# Changing a nanobody against a mycothiol-dependent enzyme

The target is a maleylpyruvate isomerase family mycothiol-dependent enzyme from Actinomycetota.

Target sequence, possibly a single domain: MTTPSQRYATSSARFTALLDAVPDASWATPSPCEGWSVADVLAHVVSTETDFMVQRGVVVSGTDGLPSIAAWPLVRAAMQGALDDPAIAGATFDGYFGPTTVEGTVDRFYTLDLIVHRWDIATACRLAEHATLTADEIETVRSNLVGLEPVMRSPGLFGPEVAVAADADDQARLLAYIGRAAV

Starting nanobody, numbered sequentially along the chain: QVQLVESGGGLVQAGGSLRLSCAASGSFFITTEMGWYRQAPGKERELVAAITTGGSTKYADSVKGRFTISRDNAKNTVYLQMNSLKPEDTAVYYCNFEVGSPFQSNPRPLTYWGKGTPVTVSS

The two are predicted to dock like this:
């Protein structure tokens, strides 16, 4: 059974590999996230992970003034370091759903965010190999969304489920459930 | 739901000081920006000061050097220290929290406003 730290390491590595593959001309391309370019999706990932860590008292050094592509390796390393330190990873706080831990929050929400936004960026950039979710990733996203439907359906978040073909595969069904049309 | 409660307003003579605070309670994932706005009678609401999670600040030109914004991330609380107050600073002061979520799929921010706390600066 993998740990929250190992799952973040795997998902952040796949996200990094995607970013390395994005052509320079593609950063301005519109993404599946309405109103966001590919660059904006990356900026969202960088800023939300940074803000979470800072609010939990984790130092994230060296990112001021950096573009998101340059900030990502520093943010990734800081998050991995927090997850690998039991005193930080196990620190409790009052989260969205009540008492929780740093590692529990990252595992449920931020690792999920990396999987979903990898698909968003890869799809916008037509990088099919990076847009494929594994069976484990599909199960992780499904499992982590249990109990979240009222939250996830809000405007600006995932929004309403979209239609999907009757014979759609598991990935297309999951993406439709989280408001994303199959491509 | 997020509720914002302001405190610290009131009546003060010109040249005096006040400290406003605003605490958030309820369910949210992260805050991205906290700020103070003000609205004088017959005028539009204007930004006074804002602060990011990382501590970066911005101020309206009319308050630079006199007002200081700060935040306590652990308490989800934002403060406005108002020094060298002028009659022109008389307004209802509102706190504002912008919140973020890992599930966010577009740039529309989630924004919450306090009820406002009146500040009156007499000459």
């Amino acid at each position: 059974m993998t740990t929250p730290s190992q799952r973040y390491a795997t998902s952040s590595a796949r996200f990094t590999a995607l970013l390395d593959a994005v052509p320079d001309a593609s950063w301005a391309t519109p993404s599946p996230c309405e109103g966001w370019s590919v660059a904006d999706v990356l900026a969202h990932v960088v800023s939300t992970e940074t803000d979470f860590m800072v609010q939990r008292g984790v130092v994230v050094s060296g990112t001021d003034g950096l573009p998101s592509i340059a900030a990502w390796p520093l943010v990734r390393a800081a998050m991995q370091g927090a997850l690998d330190d039991p005193a930080i990873a196990g620190a409790t706080f009052d989260g969205y759903f009540g008492p929780t831990t740093v590692e529990g929050t990252v595992d449920r929400f931020y690792t999920l965010d990396l999987i979903v936004h990898r698909w968003d960026i890869a799809t916008a950039c037509r990088l099919a190999e990076h847009a494929t979710l594994t069976a484990d990733e599909i199960e992780t996203v499904r499992s982590n969304l249990v109990g979240l439907e009222p939250v996830m359906r809000s405007p600006g978040l995932f929004g309403p489920e979209v239609a999907v073909a009757a014979d759609a595969d598991d990935q297309a069904r999951l993406l439709a459930y989280i408001g994303r049309a199959a491509v | 739901q997020v509720q914002l409660v302001e405190s610290g307003g009131g009546l003060v003579q010109a040249g005096g000081s006040l400290r406003l605070s605003c605490a958030a309670s309820g369910s949210f994932f992260i805050t991205t920006e906290m700020g103070w706005y003000r609205q004088a009678p017959g005028k539009e609401r204007e930004l006074v000061a804002a602060i990011t999670t990382g501590g970066s600040t911005k101020y309206a030109d009319s308050v630079k050097g006199r007002f200081t914004i700060s935040r306590d991330n652990a308490k989800n609380t934002v403060y406005l220290q108002m020094n060298s107050l002028k009659p022109e600073d008389t307004a209802v002061y509102y706190c504002n929290f912008e919140v973020g979520s890992p599930f966010q799929s577009n740039p529309r921010p989630l924004t919450y406003w306090g009820k406002g706390t009146p500040v009156t600066v007499s000459s």

Every structure and binding outcome here comes from prediction rather than measurement.

## Phe29 to Trp and Arg108 to Lys

The model suggests that these changes leave affinity about where it was. In the binder's CDR1, Trp29 keeps the old ring's contacts with target Tyr96 and Phe109 and trades Val151 for Phe97, so this patch seems to accept either aromatic residue. Binder position 108, in CDR3, has no steady contact as Arg or Lys. The starting design is retained.

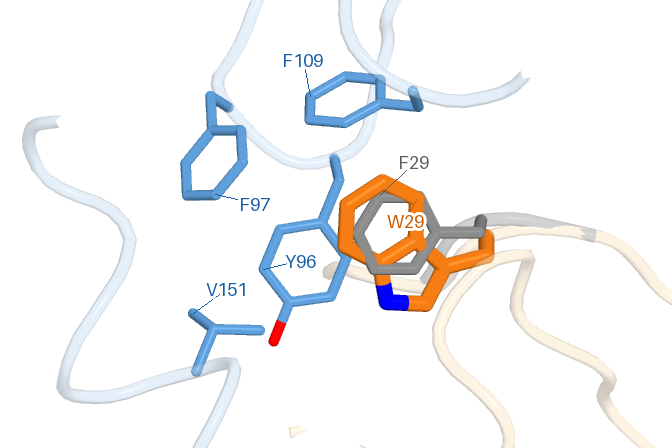
Phe29 to Trp, with the old side chain gray, the new one orange, and target Tyr96, Phe97, Phe109 and Val151 blue. These views use one predicted model apiece and draw its polar contacts as dashes; the text follows the consensus of the predictions, so the two can differ.

## Gln104 to Arg and Arg108 to Thr

Predicted binding improves after these CDR3 changes. Gln104 lies against target Trp36, whereas the longer Arg also reaches His44, and its flat, charged tip may suit these rings. Thr108, like the Arg it replaces, has no steady partner, making position 104 the likelier but unproven contributor. Both changes are carried forward.

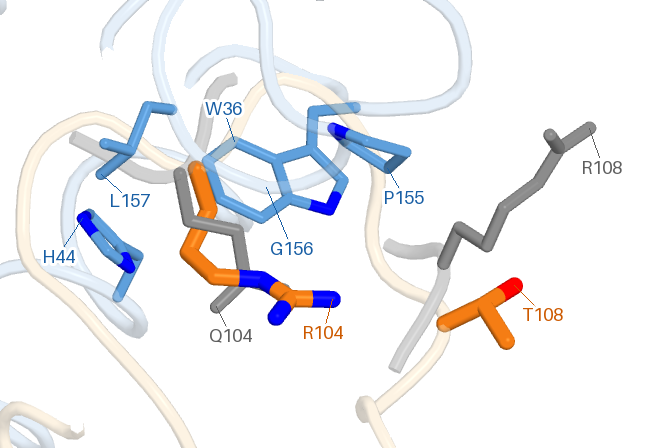
Gln104 to Arg and Arg108 to Thr, with target Trp36, His44 and Pro155 through Leu157.

## Phe29 to Leu and Gly54 to Phe

This variant's computed affinity comes out far behind the best design so far. Phe29 rests on target Tyr96 and Phe109, and Gly54 in CDR2 grazes target Val54, but the changed binder cannot be placed reliably. Leu may fit the aromatic patch poorly, or Phe54 may crowd its neighbours. Neither is kept.

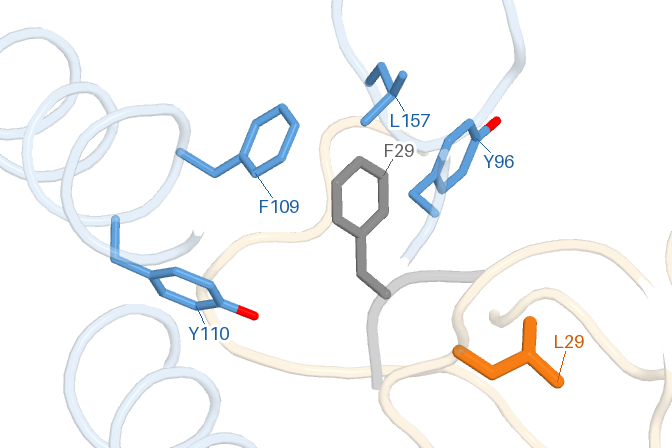
Phe29 to Leu, laid onto the earlier pose beside target Tyr96, Phe109 and Tyr110.

## Asn106 to Leu and Pro107 to Ile

Modelled binding under these CDR3 changes is severely impaired. Beforehand, Asn106 brushes target Glu34, Trp36 and Gly156, while Pro107 leans on Trp36. Afterwards, no dependable complex emerges. Two bulky hydrophobic residues may fit badly against these target loops, and the pair is dropped.

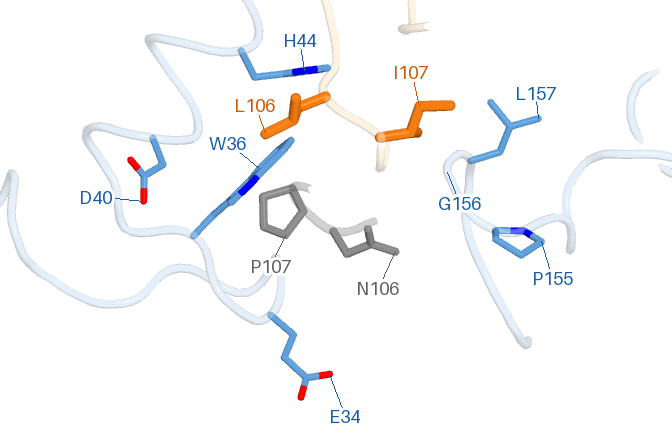
Asn106 to Leu and Pro107 to Ile, overlaid on the earlier pose near target Glu34, Trp36 and Gly156.

## Pro102 to Ala and Leu110 to Pro

The model suggests that this CDR3 pair leaves affinity far lower than before. Binder Pro102 sits against target Phe109, Tyr110 and Asp113, and binder Leu110 just reaches target Pro155. The variant's placement is uncertain. Because proline restricts the backbone, removing one and adding another could reshape the loop. Both changes are discarded.

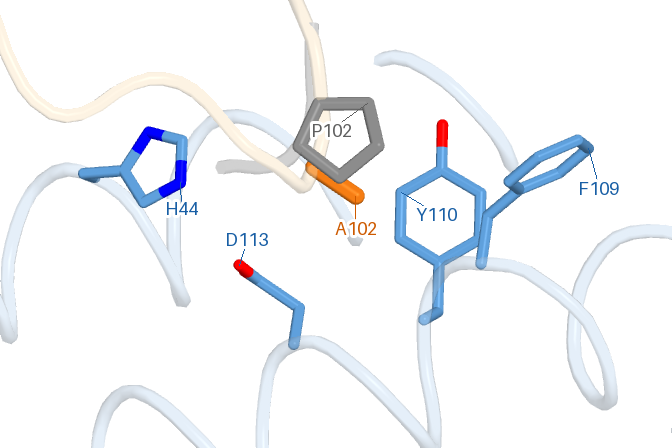
Pro102 to Ala, with target His44, Phe109, Tyr110 and Asp113.

## Ser27 to Tyr and Phe29 to Pro

Predicted binding deteriorates sharply after these CDR1 changes. Ser27 hydrogen bonds to the backbone of target Tyr96, and Phe29 meets that residue and target Phe109. With no trustworthy structure for the variant, losing either the small hydroxyl side chain or the aromatic ring is a plausible cause. The best design so far stands.

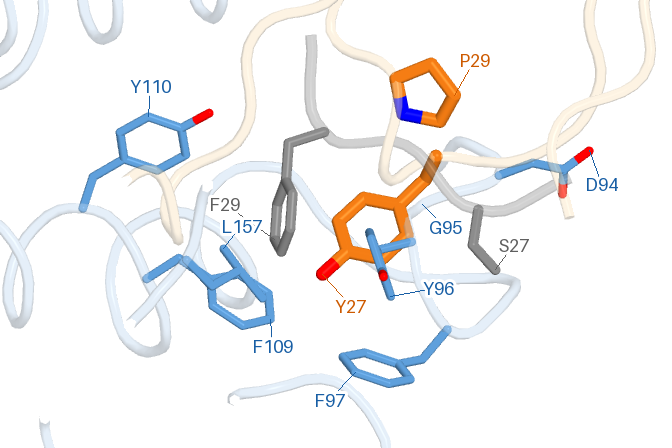
Ser27 to Tyr and Phe29 to Pro, laid onto the earlier pose near target Tyr96, Phe97 and Phe109.

## Pro107 to Ser and Thr111 to Asp

Set against the best design so far, this variant comes out ahead in expected affinity. In CDR3, Ser107 keeps proline's contact with target Trp36, adds Gly35, and forms a backbone hydrogen bond with Glu34. Serine has the backbone NH that proline lacks, which may explain the gain. Binder position 111 has no steady contact either way, though an indirect effect is possible. Both changes are kept.

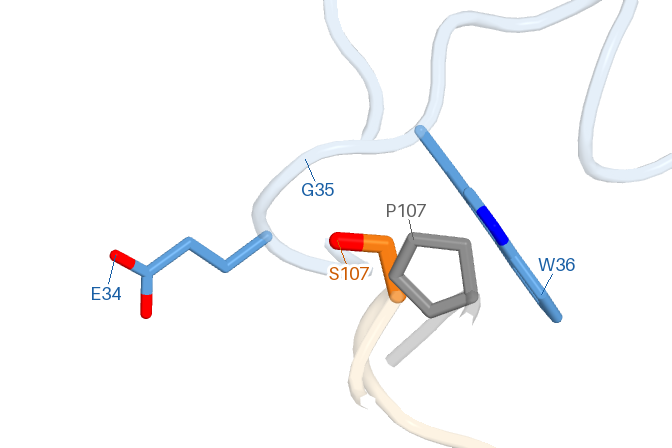
Pro107 to Ser, with target Glu34, Gly35 and Trp36.

## Ser107 to Ile and Thr108 to Asp

Binding under these changes is predicted to be greatly impaired. Ile107 loses serine's bond to target Glu34 and its contacts with Gly35 and Trp36, while Asp108 loses threonine's light touch on target Gly156. The branched Ile may not fit, or Asp may be repelled by the acidic Glu34. Neither is adopted.

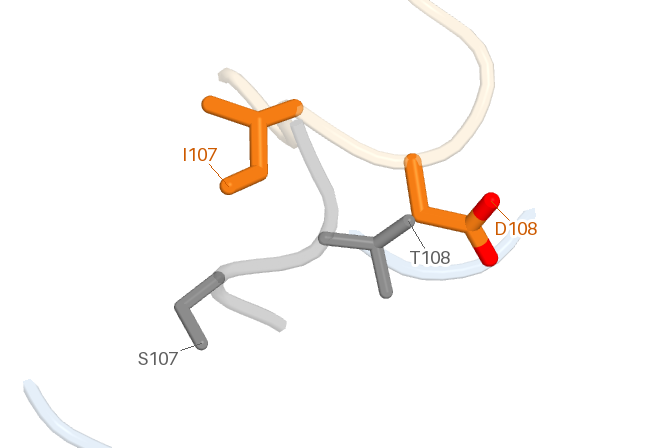
Ser107 to Ile and Thr108 to Asp, with the old binder laid onto the new pose.

## Ile30 to Phe and Leu110 to Met

The model puts affinity much lower after these changes. Ile30 in CDR1 nestles against target Thr48, Asp51, Phe52 and Gln55, but Phe retains only Thr48 and Asp51, suggesting that a ring fits this helix less well. In CDR3, Met110 settles against target Leu157, which Leu only skims. Elsewhere, binder Ser27 and Phe103 lose hydrogen bonds to the target. The variant is set aside.

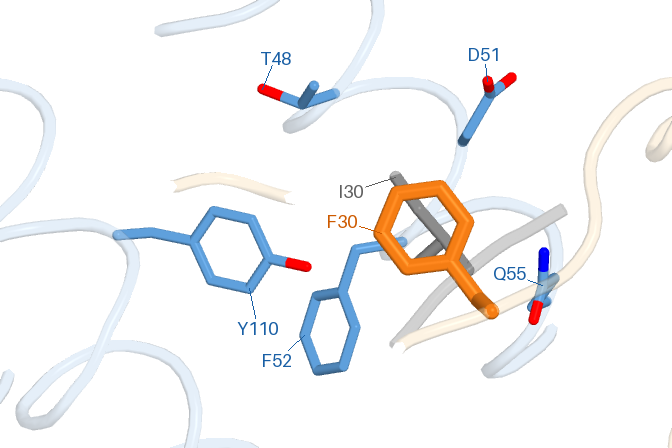
Ile30 to Phe, with target Thr48, Asp51, Phe52 and Gln55.

## Thr32 to Ser and Thr53 to Ile

Computed binding improves after these changes. In CDR1, Ser32 turns threonine's marginal contact with target Asp51 into a hydrogen bond, perhaps because its hydroxyl turns more freely. In CDR2, Ile53 meets target Asp51, Val54 and Gln55 just as Thr does, but may offer Val54 a better hydrophobic partner. Either could be responsible, and both are carried forward.

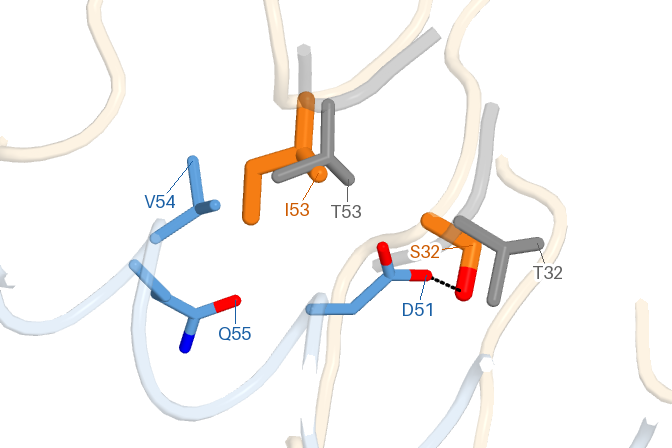
Thr32 to Ser and Thr53 to Ile, with target Asp51, Val54 and Gln55.

## Pro102 to Asp and Asn106 to Gly

This variant's predicted affinity falls far behind the best design so far. Pro102 rests on target Phe109 and Tyr110, and Asn106 now lies against target Glu34 and Gly156. Their replacements yield no convincing complex. Asp would bring negative charge to an aromatic surface near target Asp113, and Gly may loosen CDR3. The pair is dropped.

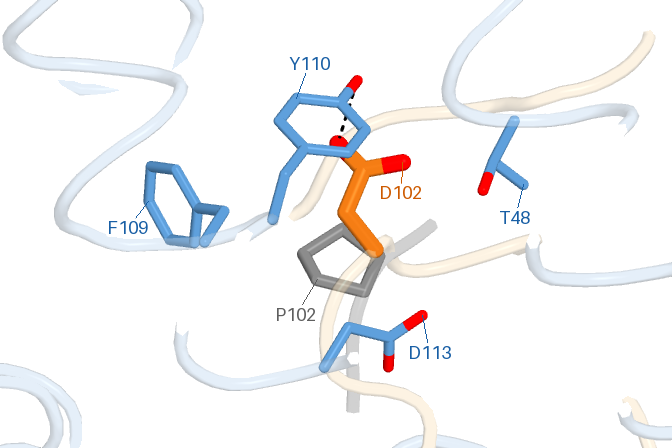
Pro102 to Asp, with target Thr48, Phe109, Tyr110 and Asp113.

## Thr31 to Val and Phe103 to Pro

Modelled binding under this pair is badly impaired. Thr31 in CDR1 hydrogen bonds to target Gln55. Phe103 in CDR3 sits among target Phe109, Leu112, Leu145, Leu148 and Phe158, its backbone bonding to Asp113 and Phe158. The variant has no reliable placement, possibly because Val lacks the hydroxyl and Pro lacks both the aromatic ring and the backbone NH. Neither is kept.

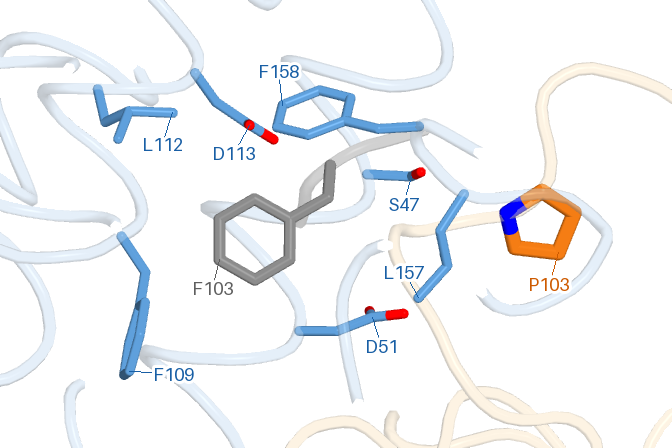
Phe103 to Pro, overlaid on the earlier pose among target Phe109, Leu112, Asp113 and Phe158.

## Arg104 to Gln and Asn106 to Ser

The model suggests that these CDR3 changes leave affinity roughly level. Gln104 keeps target His44 but gives up Trp36 and hydrogen bonds to Gly156 and Arg180. Ser106 stays against target Glu34 and gains a backbone bond to Gly156, which may compensate. Arg104 thus seems replaceable in this setting, though the best design so far is unchanged.

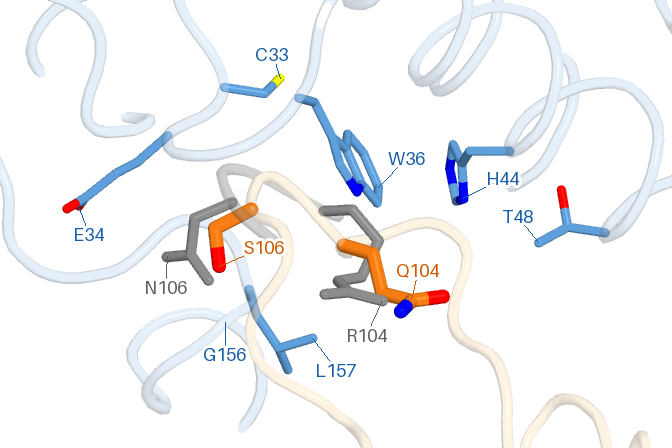
Arg104 to Gln and Asn106 to Ser, with target Glu34, Trp36, His44 and Gly156.

## Ser107 to Phe and Leu110 to Thr

Expected binding deteriorates steeply after these changes. Ser107 hydrogen bonds to target Glu34 through both backbone and side chain, while binder Leu110 skims target Pro155 through Leu157. No clear bound arrangement is found for the variant. Phe lacks the hydroxyl and may be too large, although Thr could also disturb CDR3. Both are discarded.

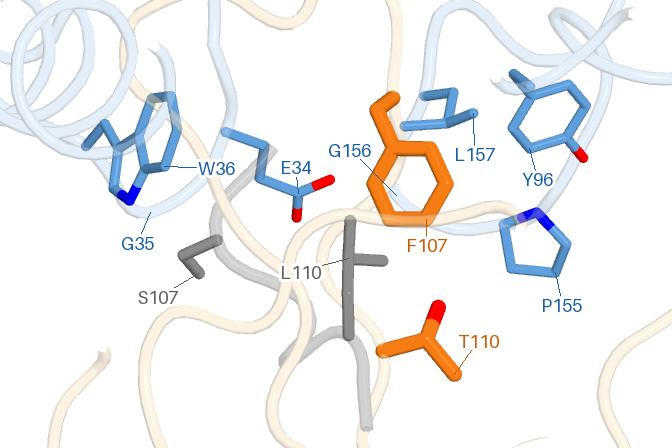
Ser107 to Phe and Leu110 to Thr, laid onto the earlier pose near target Glu34, Trp36, Pro155 and Leu157.

## Pro102 to Ala and Arg104 to Lys

In computed affinity, this variant trails the best design so far by a wide margin. Ala102 keeps proline's contacts with target Phe109 and Tyr110 and adds Asp113, so its contacts do not explain the drop. Lys104 holds target Trp36 but loses His44 and the bonds to Gly156 and Arg180. Those losses, a more flexible CDR3, or both may be the cause. Neither change is retained.

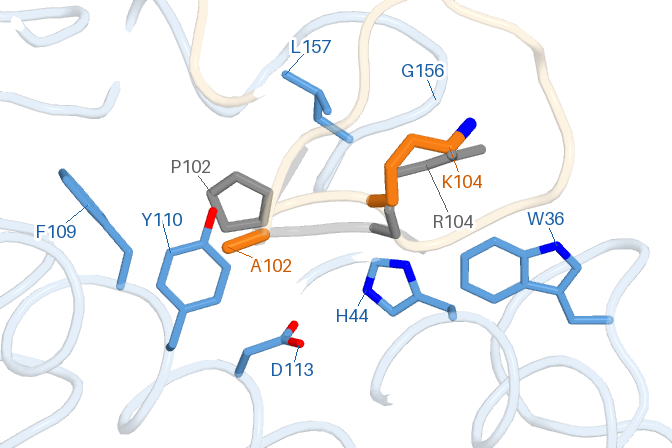
Pro102 to Ala and Arg104 to Lys, with target Trp36, His44, Phe109, Tyr110 and Asp113.

## The resulting design

The best design overall carries Thr32 to Ser, Thr53 to Ile, Gln104 to Arg, Pro107 to Ser, Arg108 to Thr and Thr111 to Asp. Its interface is confidently modelled, and it is predicted to bind far better than the starting nanobody.

Final sequence: QVQLVESGGGLVQAGGSLRLSCAASGSFFITSEMGWYRQAPGKERELVAAITIGGSTKYADSVKGRFTISRDNAKNTVYLQMNSLKPEDTAVYYCNFEVGSPFRSNSTPLDYWGKGTPVTVSS

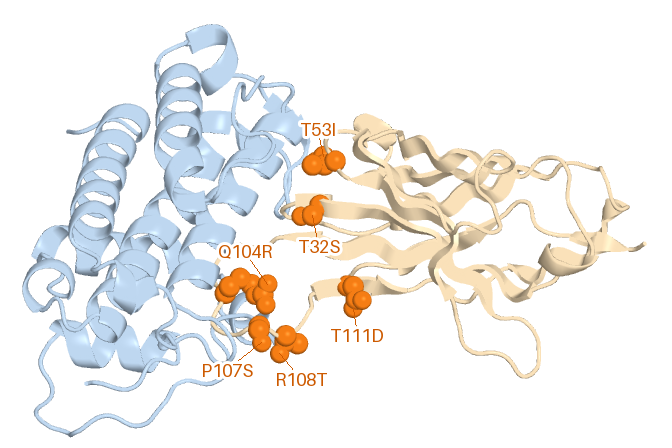
The final complex, with the target pale blue, the binder pale orange and the changed side chains as orange spheres.

## What the target wants from a binder

Because the changes come in pairs, preferences at single positions are inferences. The predictions favor a CDR3 with rigid Pro102 against target Phe109 and Tyr110, and aromatic Phe103 in the neighbouring hydrophobic cluster. Polar binder residues follow: Arg104 against target Trp36 and His44, Ser105 bonding to target Gly156, Leu157 and Arg180, and a small Ser107 pairing with target Glu34. Gln104 with Ser106 serves the binder about equally well.

In CDR1, they favor Ser27 and an aromatic residue 29 beside target Tyr96. The target helix from Thr48 to Gln55 is best met by aliphatic Ile30 and Ile53, with hydroxyls at binder positions 31 and 32.

The predictions disfavor variants that put bulk at binder position 107, replace Pro102, Phe103 or Leu110, remove the aromatic ring at 29, or add one at 30.